Designing a minibinder against PilZ

The target was the pilus assembly protein PilZ from Alteromonadaceae.

Target sequence: MEAIPLEFRSVQDLYKSYMAFLPEGGLFIETSRQYEMEYELELDVLVPNAIDSLKVTGKVCWINPVSASSATPQGIGVVFTEDKQHLKDRIETMLGGLLNSSEPTFTM

Starting minibinder: MDKDFYRILGKINKAQVLLERKVAKGDYSYIDKIEKEFEKIFEEAKDIMSKRVGKRFKKFEKKLIKELRRLNKASQ

Computed backbone of the complex, before any changes:
């Protein structure tokens, strides 16, 4: 299983990548690599100000193609399928009121 | 995992990918057809997405419709 390390340096970076519309949670990964829908992978995520990363298993559920705009960069959205370390809860706690924001994200 | 939710999500993303690719090529000949396809998808989606996603789905729908109208106007 492929593993992708992700580091979020700010809560705003986390907000732009977090796919809050997914009931299970999910993260957008900016990448030029080609993936297919349903591709299974592991994310190794360091949220802002954390010492240790958290691991989650997920699968590709969203694809942004090559884009003329930085607002929707090329990459993949990964829905969490096995979240033993409770990354979803950690992210949503950190985002807090930003979960209700209408500001654009990299996906929806 | 809810199969109906993710099936509809896939339709939304696939249509958005098609739109972005047409725009990147400067091909606006299908904007009306793409808009009709989105209307069909959003109508199919409204019960599930309103219950599972709520206000965020409505905001996404509004944003996408606004972008489609902008592209349609620019294609004239």
């Amino acid at each position: 299983m492929e593993a992708i390390p992700l580091e979020f340096r700010s809560v705003q970076d986390l907000y732009k990548s977090y796919m809050a519309f997914l009931p299970e949670g999910g993260l957008f990964i900016e990448t030029s690599r080609q993936y297919e829908m349903e591709y299974e992978l592991e994310l190794d995520v360091l949220v802002p100000n954390a010492i240790d990363s958290l691991k989650v298993t997920g699968k590709v559920c969203w694809i942004n193609p090559v884009s003329a705009s930085s607002a929707t960069p090329q990459g993949i959205g990964v829905v969490f399928t096995e979240d033993k370390q409770h990354l979803k809860d950690r992210i949503e706690t950190m985002l807090g009121g930003l979960l209700n924001s209408s500001e654009p994200t990299f996906t929806m | 995992m809810d199969k109906d939710f993710y099936r509809i999500l896939g339709k939304i993303n696939k249509a958005q990918v098609l739109l972005e690719r047409k725009v990147a090529k400067g091909d606006y000949s299908y904007i009306d057809k793409i808009e009709k396809e989105f209307e069909k998808i959003f109508e199919e989606a409204k019960d599930i997405m309103s219950k599972r996603v709520g206000k965020r789905f409505k905001k996404f729908e509004k944003k996408l419709i606004k972008e489609l109208r902008r592209l349609n106007k620019a294609s004239q």

Every structure and binding effect described here was predicted by computation, not measured.

The first variant, with binder substitutions L9N and F60L, was predicted to diminish binding sharply. Originally, L9 lay against target F21 and W62, and F60 against target M108. The variant could not be placed reliably, perhaps because polar asparagine suited those aromatic neighbors poorly.

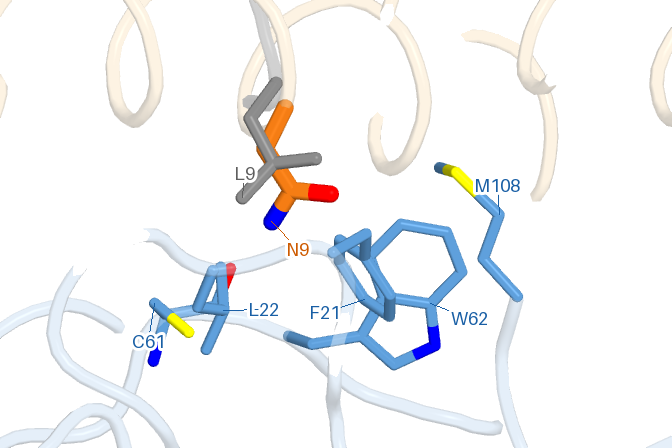
L9N overlaid on the earlier pose, with the old side chain gray, the new one orange and target residues, including F21 and W62, blue. Here and below, any dashes link polar atoms that lie close in one sampled model; the text counts only contacts that most of the models share.

Y6N with F60Q also fell far below the baseline, still the starting design, in silico. Y6 had touched target L22 and V79 and hydrogen-bonded to target E24. No dependable pose emerged, plausibly because two small amides could not replace two rings.

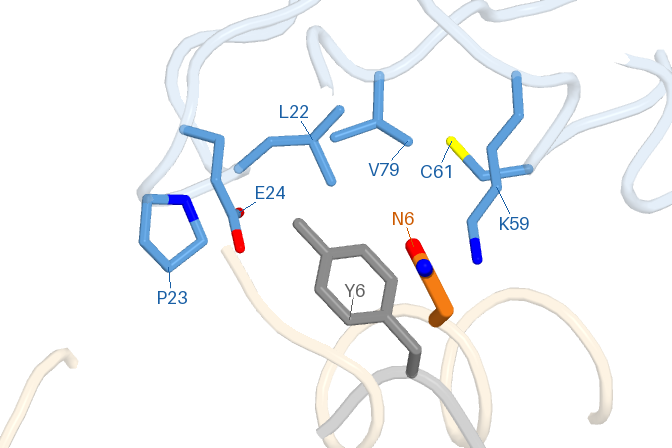
Y6N overlaid on the earlier pose, near target L22, E24 and V79.

Combining L9D, Q16F, R52Y and R56V greatly diminished predicted binding and left the pose uncertain. Burying aspartate's charge beside target F21 and W62 would probably be costly, and valine could not reproduce R56's hydrogen bond to the backbone of target L99.

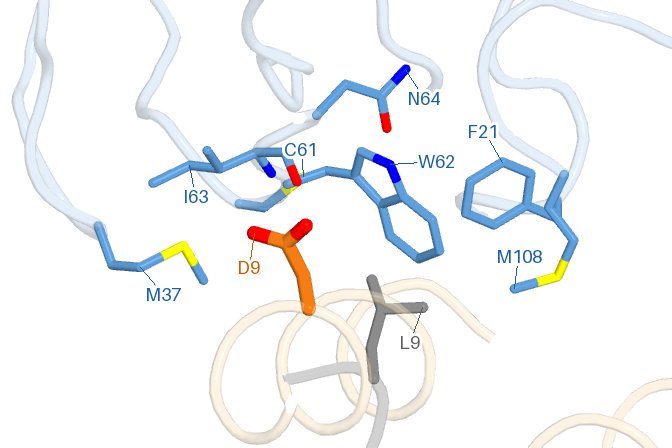
L9D overlaid on the earlier pose, near target F21 and W62.

A variant carrying L9F, Q16N, R21Y and F57Y underperformed badly in silico, again without a trustworthy pose. Of the replaced residues, only L9 had made substantial target contact. Phenylalanine may have been too bulky there, though its effect was not isolated.

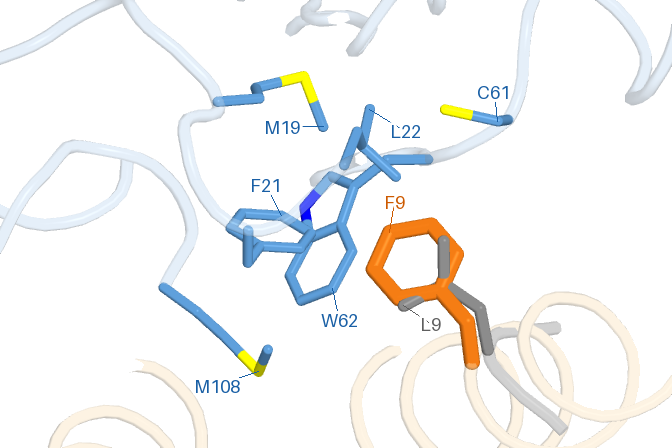
L9F beside target F21, L22 and W62.

Together, F5I, Y6R, Q16L and R21W were predicted to diminish binding severely. The binder's F5 and Y6 rings had covered target L22, P23 and E24. Losing both could explain why no convincing complex formed.

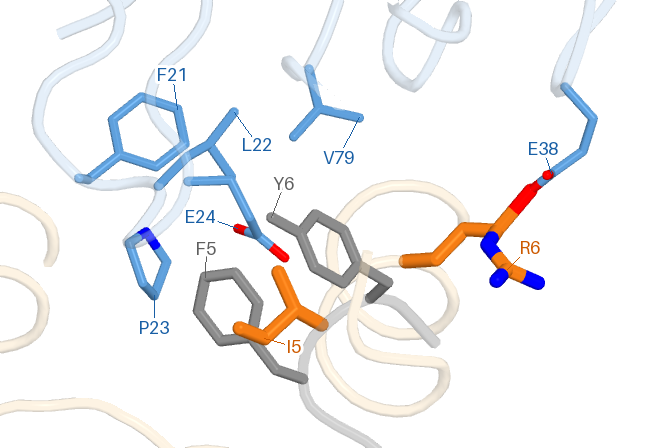
Y6R and F5I near target L22, P23 and E24.

The set M1L, E20L, A24V and Y28F was predicted to boost binding greatly. L1 kept methionine's contacts with target E24, K59 and V79, and F28 made no lasting contact. Where E20 had only grazed target P65, L20 rested on target N64 and T72, while V24 newly reached target V66 and A68. Binder Q16 and K59 also gained hydrogen bonds to target N64 and S102, respectively. Extending nonpolar packing along the binder's first helix probably helped, and all four substitutions entered the baseline.

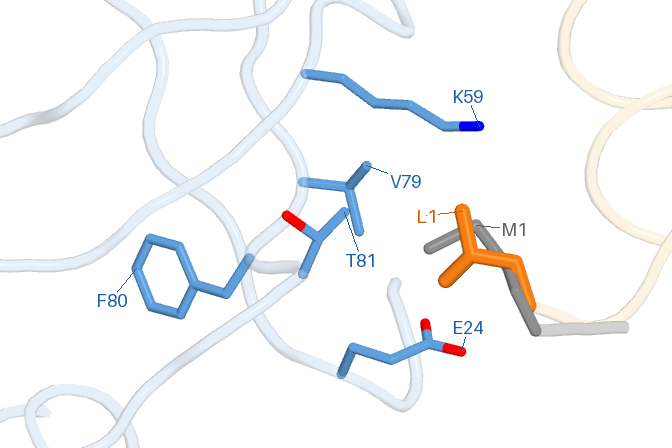
M1L beside target E24, K59 and V79.

Y6W with V24G underperformed this new baseline in silico. Tryptophan still touched target L22 and V79 but lacked tyrosine's hydrogen bond to target E24. Glycine, having no side chain, gave up target V66 and A68 and may also have loosened the helix.

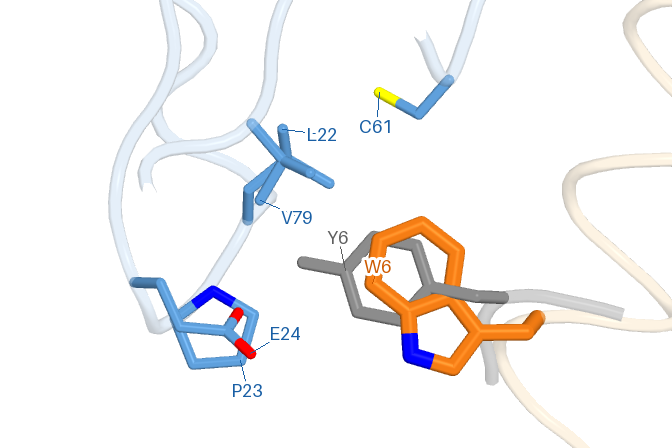
Y6W among target L22, E24, C61 and V79.

Pairing Q16I with K59Y diminished predicted binding steeply. Isoleucine traded the hydrogen bond to target N64 for packing on target W62 and P65, while tyrosine lost lysine's hydrogen bonds to target S102. The added nonpolar contact apparently did not compensate.

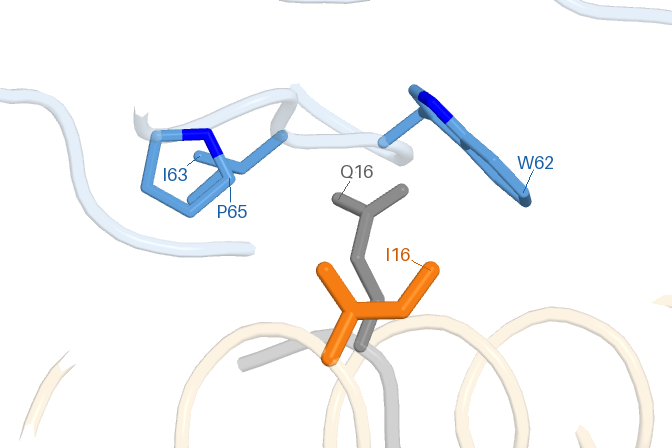
Q16I near target W62 and P65, with the old binder overlaid on the new pose.

L1I and F5H underperformed by a wide margin in silico. I1 retained target E24 but lost target K59 and V79, possibly because isoleucine branches closer to the backbone. H5 hydrogen-bonded to the backbone of target F21 instead of covering target L22 and P23, and binder L9 slipped off target W62.

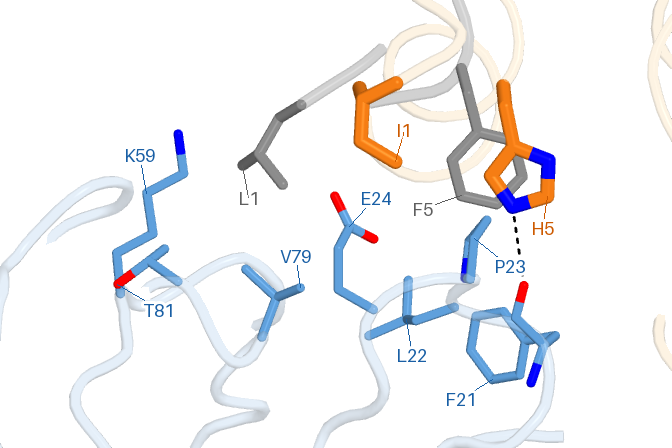
L1I and F5H near target F21, L22, E24 and V79.

The combination V24L, V53A, R56P and F57N was predicted to diminish binding heavily. The binder shifted, and positions 24, 53 and 56 lost their contacts, including R56's hydrogen bond to the backbone of target S101. N57 lost phenylalanine's hold on target M108. Proline may have distorted the binder's third helix while the smaller neighbors weakened its packing.

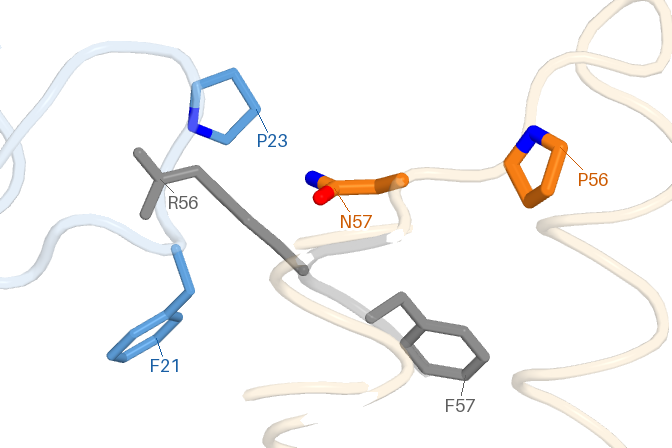
R56P and F57N near target F21 and P23, with the old binder overlaid on the new pose.

With V24L and F60V, predicted binding was essentially unchanged, and the baseline stayed. L24 kept target V66 but not A68, and V60 kept target M108 but not W62. Both positions seemed to tolerate some change in size.

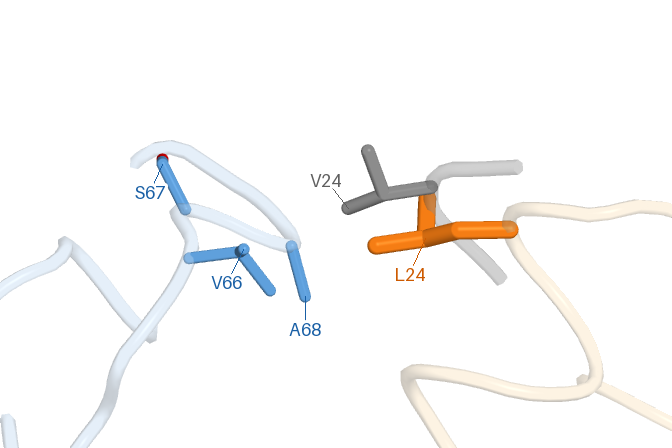
V24L beside target V66 and A68.

F5Y, L9Y, V53L and K55E together underperformed severely in silico. Y5 left target L22 and P23, Y9 exchanged target F21 for M19 and M108, and E55 only brushed target S102. L53 still met target F21, but binder Y6 lost its hydrogen bond to target E24. The larger, more polar tyrosines may have unsettled this end of the helix.

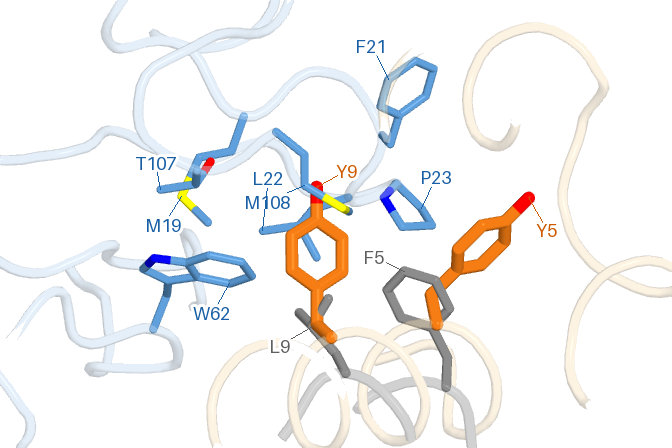
L9Y and F5Y near target M19, F21, W62 and M108.

Predicted binding was also much diminished by L1V with F60I. V1 lost all of leucine's steady contacts, while I60 kept target M108 and swapped target W62 for F21. Since valine had been tolerated at position 60, the shorter side chain at position 1 seemed the likelier cause.

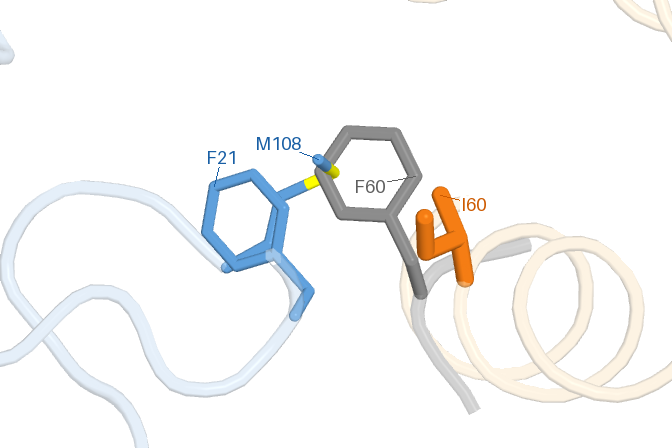
F60I near target F21 and M108, with the old binder overlaid on the new pose.

R7K with V23I outperformed the baseline in silico, and both were carried forward. Neither position held a steady target contact before or after. Elsewhere, binder I12 settled against target W62 and M108, and binder R56 hydrogen-bonded to the latter's backbone. The effect was presumably indirect, and the contacts did not show how it arose.

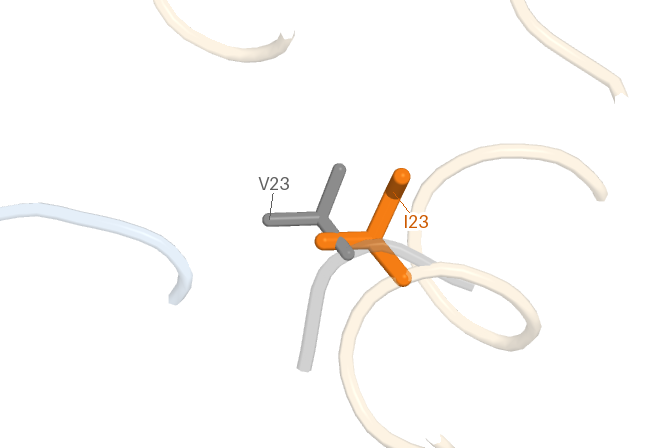
V23I, with no target residue close enough to draw.

A variant with L1M, I12L, K59R and F60R was predicted to diminish binding. M1 lost target V79, L12 lost target M108, and R59 gave up the hydrogen bond to the backbone of target S102. R60 gained one to the backbone of target T107, apparently too little to offset those losses.

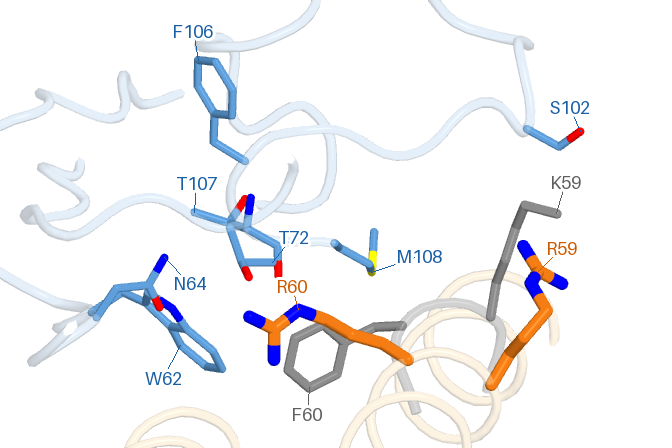
F60R and K59R near target S102, T107 and M108.

F5R with L20A greatly underperformed in silico. R5 left target P23 for a salt bridge with target E24, which lost its hydrogen bond to binder Y6. A20 gave up leucine's packing on target P65. The new charge pair may have disrupted more than it added.

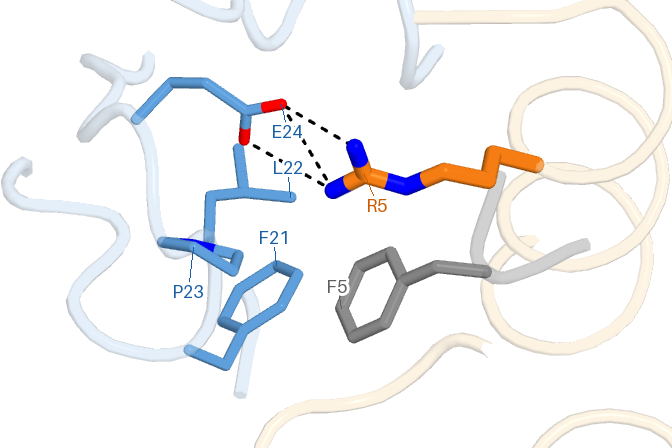
F5R beside target L22, P23 and E24.

G54V with F60K was predicted to boost binding and became the baseline. K60 hydrogen-bonded to target T72 in place of phenylalanine's packing on target W62 and M108. Binder F5, Q16 and L20 gained contacts with target L22, W62 and V66, respectively. V54 made no steady target contact, but replacing flexible glycine may have steadied the third helix, so either substitution could have been responsible.

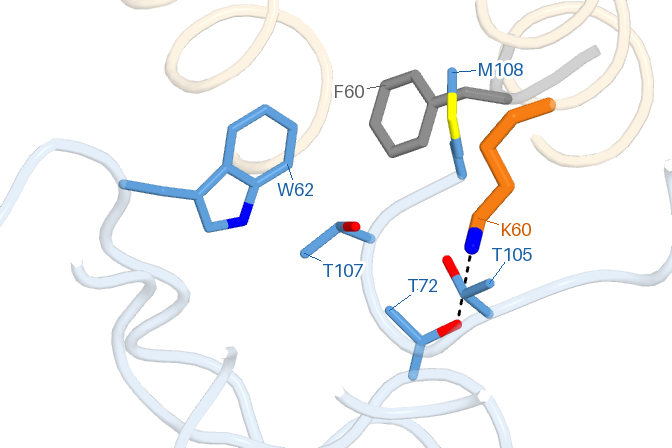
F60K near target W62, T72 and M108.

That variant was the best overall and far outperformed the start in silico. It carried M1L, R7K, E20L, V23I, A24V, Y28F, G54V and F60K, and its interface was predicted with confidence.

Final minibinder: LDKDFYKILGKINKAQVLLLRKIVKGDFSYIDKIEKEFEKIFEEAKDIMSKRVVKRFKKKEKKLIKELRRLNKASQ

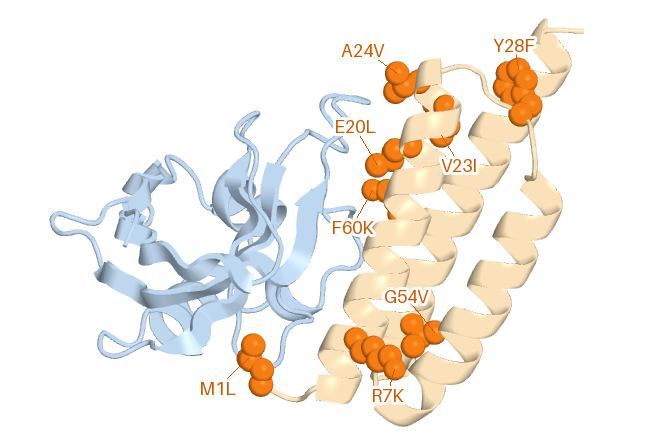
The final complex, with the target pale blue, the binder pale orange and side chains that differ from the start as orange spheres.

The predictions favored a largely hydrophobic strip along the binder's first helix. It began with leucine just before the helix at position 1, long enough to reach target V79, followed by phenylalanine at 5 on target L22 and P23, tyrosine at 6 hydrogen-bonding to target E24, and leucine at 9 against target F21 and W62. Binder I12, N13 and Q16 gathered around that same tryptophan, with N13 bonding to the backbone of target I63. Aliphatic side chains at 17, 20 and 24 carried the strip onto the target loop from P65 to T72.

On the third helix, the favored design placed nonpolar V53 and F57 against target F21. Its long, basic R52 and R56 donated hydrogen bonds to the target backbone at N100, S101 and E103, and its K60 reached target T72, although position 60 accepted varied chemistry.

The predictions disfavored every variant that altered binder F5, Y6 or L9, put isoleucine or valine at position 1, or replaced binder Q16, R56 or K59. Because substitutions always came in groups, these preferences were inferences, but together they favored preserving the fit around target F21, L22 and W62 while extending packing toward target V66 and A68.